# Reshaping a nanobody against a GIY-YIG nuclease family protein

The target is a GIY-YIG nuclease family protein from unclassified Betaproteobacteria.

Target sequence: MLRGIVTARSLMSITSASIPFTESLIANAPQAPGVFALWAGGGIVYYGRAMTIRIALDEQLRARMLSGERVSGCSWEVAADPEQRQRELMFGYLAAHQRMPLWNDPQRLPTC

Starting nanobody, numbered sequentially along the chain: EVQLVESGGGLVQAGGSLRLSCVASGITLGDNIVAWYRQPPGNERDWVATIFERRTAYADSVKGRFTVSRDNAKNTLYLQMNSLEPEDTATYYCWDADGPIWGQGTLVTVSS

The predicted pose of the binder on its target:
């Protein structure tokens, strides 16, 4: 059986490459449940979950336009259990970086 | 009502051990990312340890000395702290990602 370099879907990363975070490009995002990542400064700054990825990305785009925080890219992954998949990604990030992504950090979460 | 309550803190001499507990009510810890953070006097909260399912991760400063575990039957998170050092002095907080929610903290003071 092949044991060498076989890239299975990683528990630690979203499988798609990031794309620019623009209204026109996120219009292509799936109308399906799953997870997404926001990128800034060359790294992931947020993992989110959604029942509809495209709707969630539209909401994130608007929120970042209002806050002025720059997001350079996004990526996504369709997942039947978005909550579980988000947990896997956040745990993997925490294990690798010794901190949560900047915008998942419980000490940075916005007040309601 | 969702609540996390830490206990087990106290004064201990360097080289000693303590076991912290965090009892959850109104939320089930079993499938979540749950974590210990600590806040040294005059500083921000720092990540200490996390458990997700059967996987654990630790900050470099505590690896080999601290062990996080969970008892799902008691809905309780534990932190076993061995070989304590004065720099471990802090208020220790339990955190659950699904709230997100913080406990109120338990003070650990390590004397030299």
């Amino acid at each position: 059986m092949l044991r060498g370099i076989v890239t299975a879907r990683s528990l630690m990363s979203i499988t798609s490459a990031s794309i620019p975070f623009t209204e026109s490009l996120i219009a292509n995002a799936p109308q399906a449940p799953g997870v997404f990542a926001l990128w800034a400064g060359g790294g992931i700054v947020y993992y989110g979950r959604a029942m509809t990825i495209r709707i969630a990305l539209d909401e994130q785009l608007r929120a970042r336009m209002l806050s002025g925080e720059r997001v350079s890219g996004c990526s996504w992954e369709v997942a039947a259990d978005p909550e579980q998949r988000q947990r896997e990604l956040m745990f993997g990030y925490l294990a690798a970086h010794q901190r949560m992504p900047l915008w998942n950090d419980p000490q940075r979460l916005p007040t309601c | 009502e969702v609540q996390l309550v830490e206990s087990g803190g106290g004064l201990v001499q360097a080289g000693g051990s303590l076991r912290l507990s965090c009892v959850a009510s109104g939320i089930t810890l079993g499938d979540n990312i749950v974590a210990w953070y600590r806040q040294p006097p005059g500083n921000e909260r720092d990540w200490v340890a996390t458990i997700f399912e059967r996987r654990t991760a630790y900050a470099d400063s505590v690896k080999g000395r601290f062990t996080v575990s969970r008892d799902n039957a008691k809905n309780t998170l534990y932190l076993q702290m061995n070989s304590l050092e004065p720099e471990d002095t802090a208020t220790y907080y339990c955190w659950d990602a699904d709230g997100p929610i913080w406990g109120q903290g338990t003070l650990v003071t390590v004397s030299s």

Every structure and outcome here is a computer prediction, with nothing measured in a lab.

## 1. Positions 31 and 97

Swapping D to H at position 31 and A to F at position 97 likely favors complex formation. Where alanine has no lasting contact, the binder's F97 lies against target M90, M100 and P106, a nonpolar patch that suits an aromatic ring. Binder positions 31 and 32 lose their hydrogen bonds to target R87. The new packing plausibly outweighs that loss, though neither swap is tested alone. This candidate becomes the template, the design that further swaps build on.

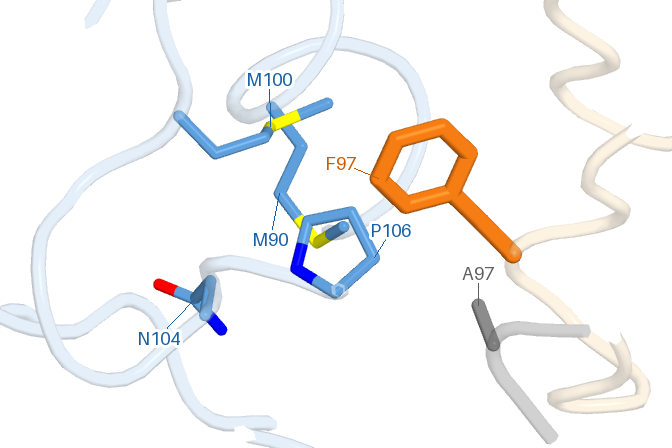
A to F at position 97, with the old side chain gray, the new one orange, and target M90, M100, N104 and P106 blue. In every panel, a dashed line is a polar contact in that particular model; the discussion ignores those that don't recur across predictions.

## 2. Position 50

Next comes T to I at position 50, giving a much looser predicted binder than the template. The binder's T50, in CDR2, rests against target F91 and L94. Isoleucine looks chemically suited to those neighbors, but the complex cannot be modelled reliably, so no contacts explain the drop. The template stays.

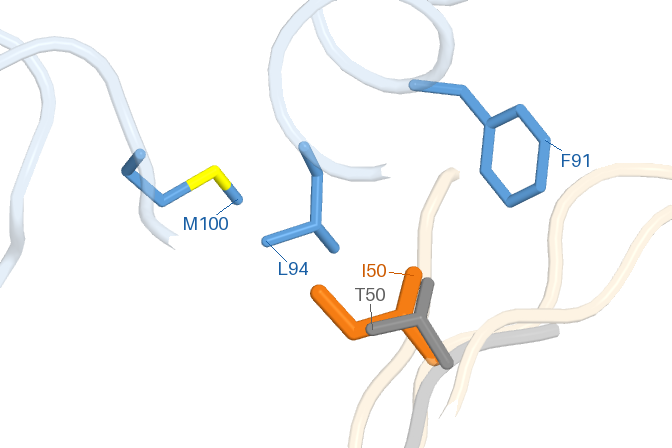
T to I at position 50, beside target F91, L94 and M100.

## 3. Positions 50, 52 and 54

With T to L at position 50, F to N at 52 and R to N at 54, the binder is predicted to hold the target far less firmly. No dependable bound structure emerges. The template's F52 covers target R87, E88 and F91, while its R54 has no stable partner. Losing the ring may matter, but so may the change at 50. All three swaps are dropped.

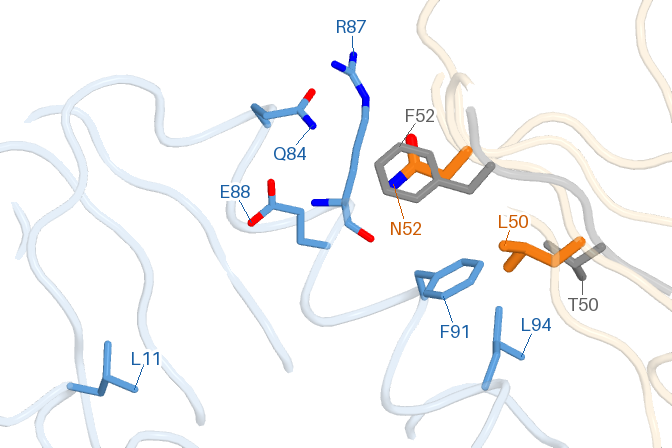
F to N at position 52 and T to L at 50, near target R87, E88, F91 and L94.

## 4. Positions 52, 55 and 95

In the candidate with F to W at position 52, R to H at 55 and W to S at 95, predicted recognition of the target is poorer than in the template. The binder's W52 keeps the old ring's partners, but H55 loses target L11, and the small S95 only grazes target P106. Binder E53 also loses its hydrogen bond to target Q84. Any of these losses could contribute, and the template stands.

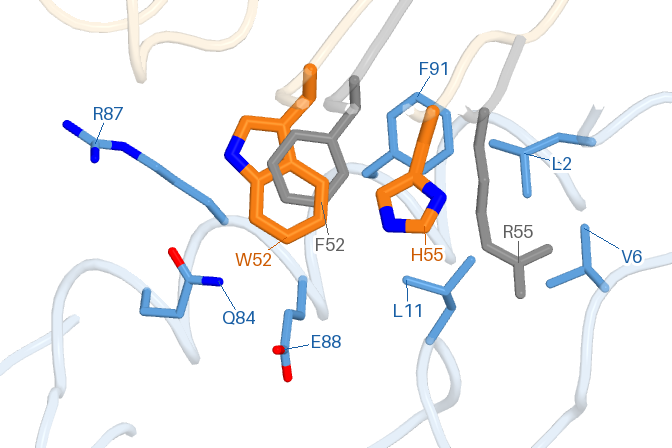
F to W at position 52 and R to H at 55, near target L11, Q84, R87, E88 and F91.

## 5. Positions 52 and 57

Swapping F to P at position 52 and A to M at 57 likely disfavors complex formation, and strongly. Both original residues touch target F91, and the new candidate cannot be placed with any certainty. Proline might distort CDR2, or methionine might crowd the spot where alanine meets target F91 and A95. Neither is kept.

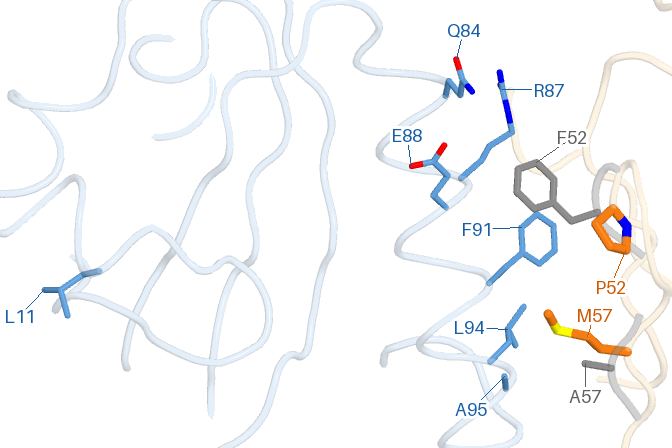
F to P at position 52 and A to M at 57, near target R87, E88, F91 and A95.

## 6. Positions 52 and 97

Here the swaps are F to Y at position 52 and F to R at 97, and the result is a looser predicted binder. Tyrosine preserves the contacts at 52. Binder R97 hydrogen bonds to target Q86 and still touches M90, but it leaves M100 and P106 and brings a positive charge close to target R87. Repulsion and lost packing are plausible causes, although the tyrosine cannot be cleared. The template is unchanged.

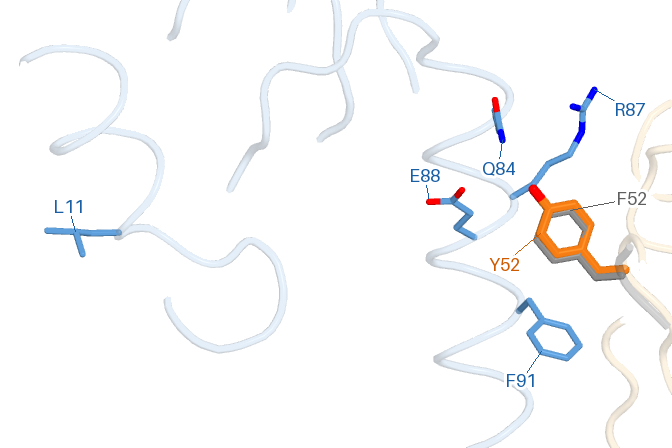
F to Y at position 52, with target L11, Q84, R87, E88 and F91.

## 7. Position 33

With I to L at position 33, the binder is expected to hold the target more firmly. In the template, this CDR1 isoleucine leans on target R87; leucine reaches target F91 as well. Binder F52 adds contact with target Q84, and D60 replaces Y58 as the binder's hydrogen bond partner for target Q98. Moving the side chain's branch one carbon outward probably improves its fit against the target helix. This candidate is the new template.

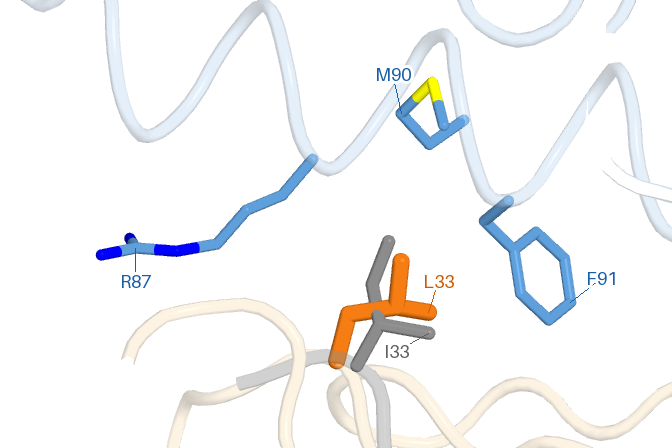
I to L at position 33, beside target R87, M90 and F91.

## 8. Positions 50, 58 and 98

In the candidate with T to I at position 50, Y to F at 58 and D to S at 98, predicted recognition about equals the template's. Serine gives up the salt bridge to target R87, while binder N32 gains a hydrogen bond to that arginine. The backbone of binder F58 takes over from D60 in bonding to target Q98.

The binder's I50 sits against target F91 and L94, as threonine does. The swap that is so costly in candidate 2 is tolerated here, suggesting that its effect depends on the surrounding sequence. The template stays.

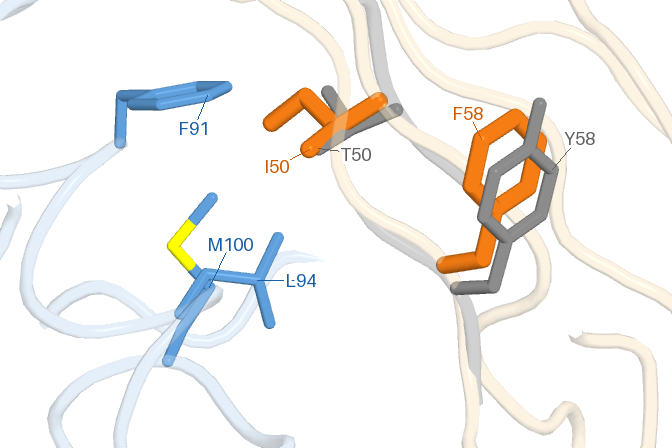
T to I at position 50 and Y to F at 58, with target F91, L94 and M100.

## 9. Positions 52 and 57

Swapping F to W at position 52 and A to S at 57 likely leaves complex formation about the same. Tryptophan still covers target R87, E88 and F91 and adds a hydrogen bond to Q84, while the small serine keeps alanine's contacts. Binder R55 gains a salt bridge to target E88, but binder F97 loses touch with target R87. The extra polar contacts bring no clear net gain, and neither swap is adopted.

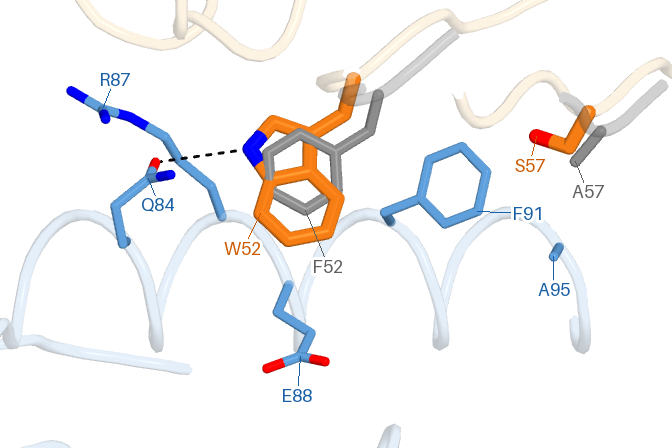
F to W at position 52 and A to S at 57, near target Q84, R87, E88, F91 and A95.

## 10. Positions 97 and 98

This candidate pairs F to N at position 97 with D to S at 98, and it is modelled as about as tight a binder as the template. CDR3 loses ring contacts with target Q86 and M90, along with the salt bridge to R87. In exchange, binder N97 and N32 hydrogen bond to that arginine, and the backbone of binder H31 bonds to target Q84. These bonds may offset the losses. The template carries on.

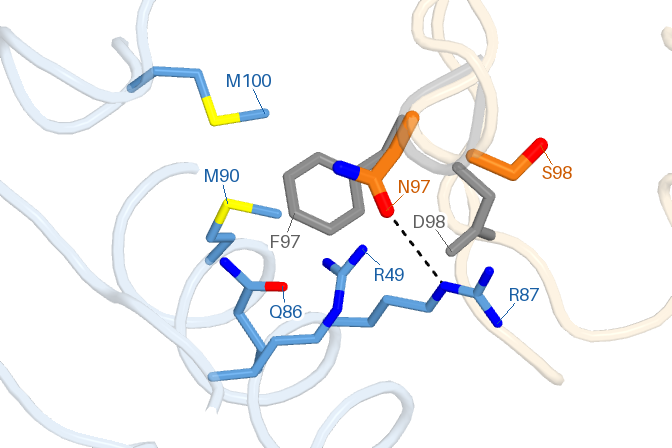
F to N at position 97 and D to S at 98, near target Q86, R87, M90 and M100.

## 11. Positions 32, 52 and 100

With N to H at position 32, F to L at 52 and P to N at 100, the binder is predicted to grip the target more firmly. Leucine maintains the packing against target R87, E88 and F91, so an aromatic ring appears unnecessary there. Binder H32 only brushes target R87, and binder N100 just reaches target P106. Contacts with target Q84 are actually lost, so the interface offers no clear explanation for the gain. All three swaps enter the template together.

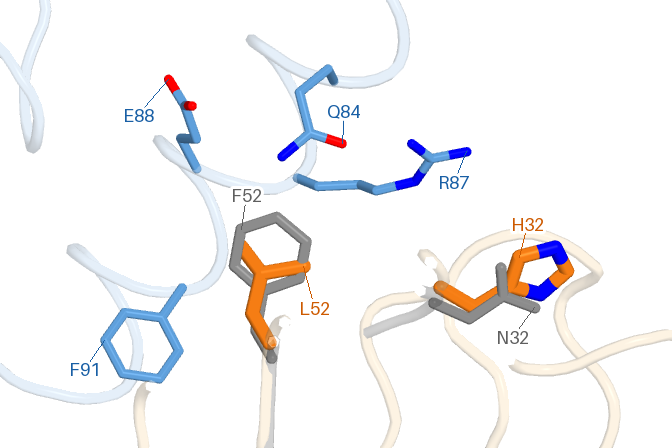
F to L at position 52 and N to H at 32, with target Q84, R87, E88 and F91.

## 12. Positions 28, 54 and 99

After T to I at position 28, R to E at 54 and G to V at 99, predicted recognition is roughly level with the template's. None of these binder positions engages the target consistently, before or after, which probably explains why even a charge reversal matters so little. The swaps are left behind.

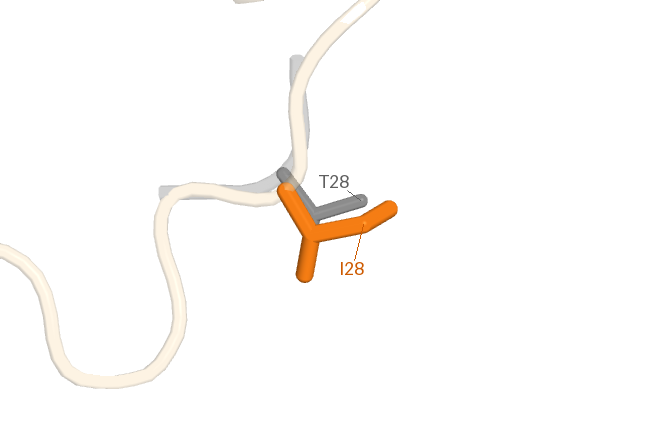
T to I at position 28, with no target residue near enough to draw.

## 13. Position 33

Swapping L to D at position 33 likely disfavors complex formation by a wide margin. Leucine nestles against target R87, M90 and F91, whereas aspartate retains only R87 and forms no salt bridge with it. Binder D60 also lets go of target Q98. A short, charged side chain seems a poor match for the methionine and phenylalanine here, even with an arginine next door. The template keeps L33.

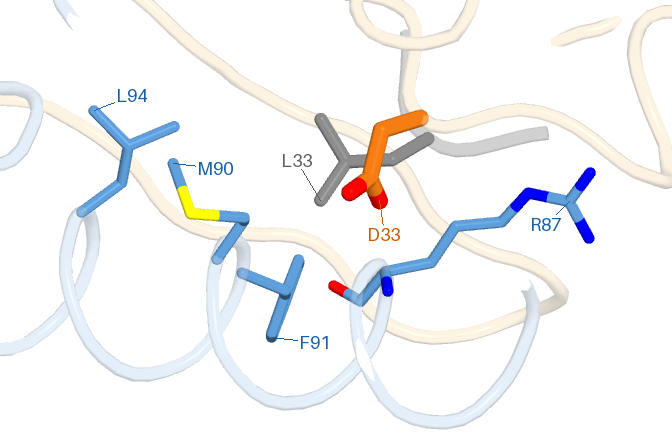
L to D at position 33, beside target R87, M90, F91 and L94.

## 14. Positions 33, 52 and 59

Now come L to F at position 33, L to I at 52 and A to R at 59, producing a looser predicted binder. The binder's F33 extends its reach to target L94, but I52 loses target E88 and F97 loses target M100. Arginine, like alanine, only skims target Q98. The larger ring or the altered branching may disturb the fit, though the effects cannot be separated. The template stands.

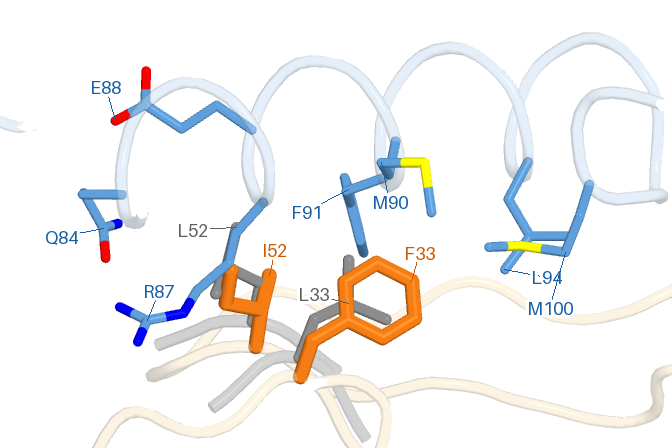
L to F at position 33 and L to I at 52, near target R87, E88, M90, F91, L94 and M100.

## 15. Position 56

With T to I at position 56, the binder is expected to hold the target about as firmly as before. Either residue makes only glancing contact with target F91, so the more nonpolar side chain probably has little to work with. The template retains threonine.

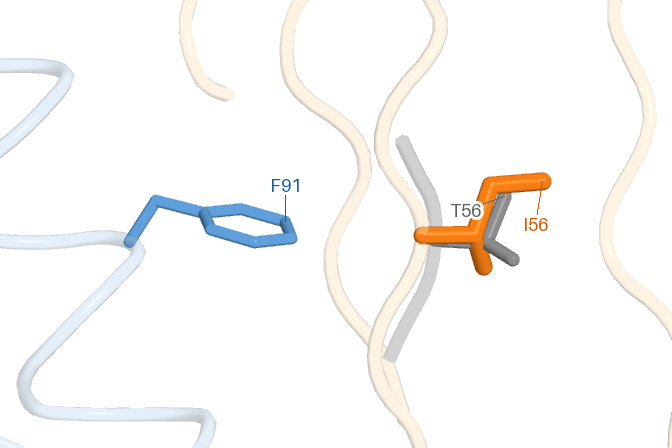
T to I at position 56, beside target F91.

## 16. Positions 52 and 98

In the candidate with L to A at position 52 and D to Q at 98, predicted recognition falls below the template's. Alanine touches target F91 but no longer reaches R87 or E88. The neutral glutamine stays against target R87 without aspartate's salt bridge. Binder E53 forms its own bridge to that arginine, apparently too little to compensate. Neither swap is carried forward.

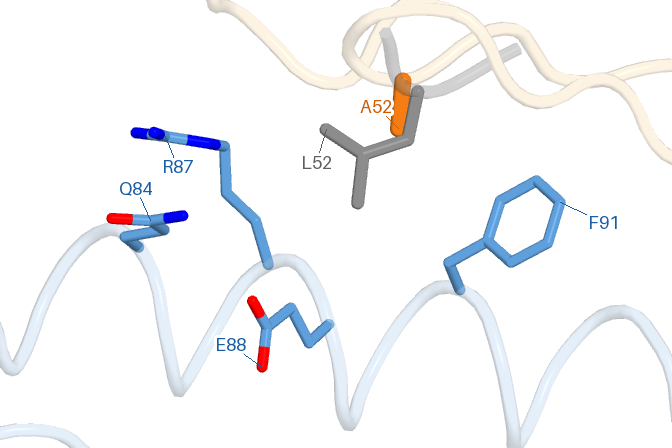
L to A at position 52, with target Q84, R87, E88 and F91.

## The resulting design and what the target wants

The best design is candidate 11, predicted to bind far better than the starting nanobody. It carries H31 and F97 from candidate 1, L33 from candidate 7, and its own H32, L52 and N100.

Final sequence: EVQLVESGGGLVQAGGSLRLSCVASGITLGHHLVAWYRQPPGNERDWVATILERRTAYADSVKGRFTVSRDNAKNTLYLQMNSLEPEDTATYYCWDFDGNIWGQGTLVTVSS

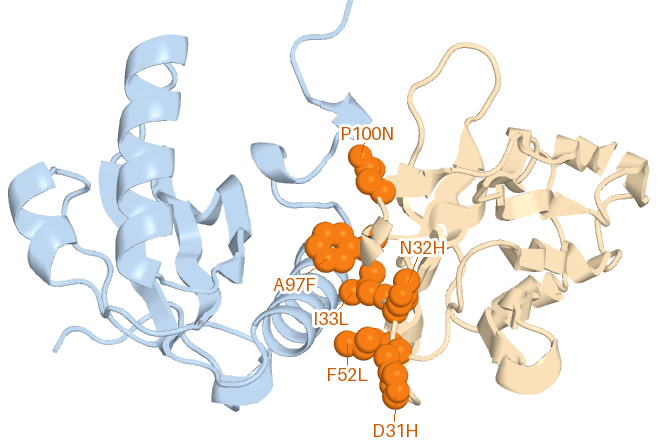
The whole final complex, with the target pale blue, the binder pale orange, and side chains that differ from the start as orange spheres.

The predictions favor nonpolar side chains fitted around the target helix bearing R87, M90, F91 and L94. Leucine at binder position 33 has the clearest support, beating both isoleucine and aspartate in single swaps. Position 52 accommodates leucine, phenylalanine and, in one setting, tryptophan. The binder's F97 covers target Q86, M90 and M100, while W47, T50, R55, A57 and W95 extend the packing.

Polar contacts frame this patch. Binder D98 and the H31 backbone engage target R87, and binder D60 hydrogen bonds to target Q98. The D98 salt bridge appears replaceable in candidates that gain hydrogen bonds to the arginine.

The predictions argue against aspartate at binder position 33 and urge caution with added bulk at 50. Less certainly, since the swaps come in groups, they disfavor alanine, asparagine or proline at 52, methionine at 57, serine at 95 and arginine at 97. They favor keeping the nonpolar center snugly filled and giving target R87 an acidic or hydrogen bonding partner at its edge.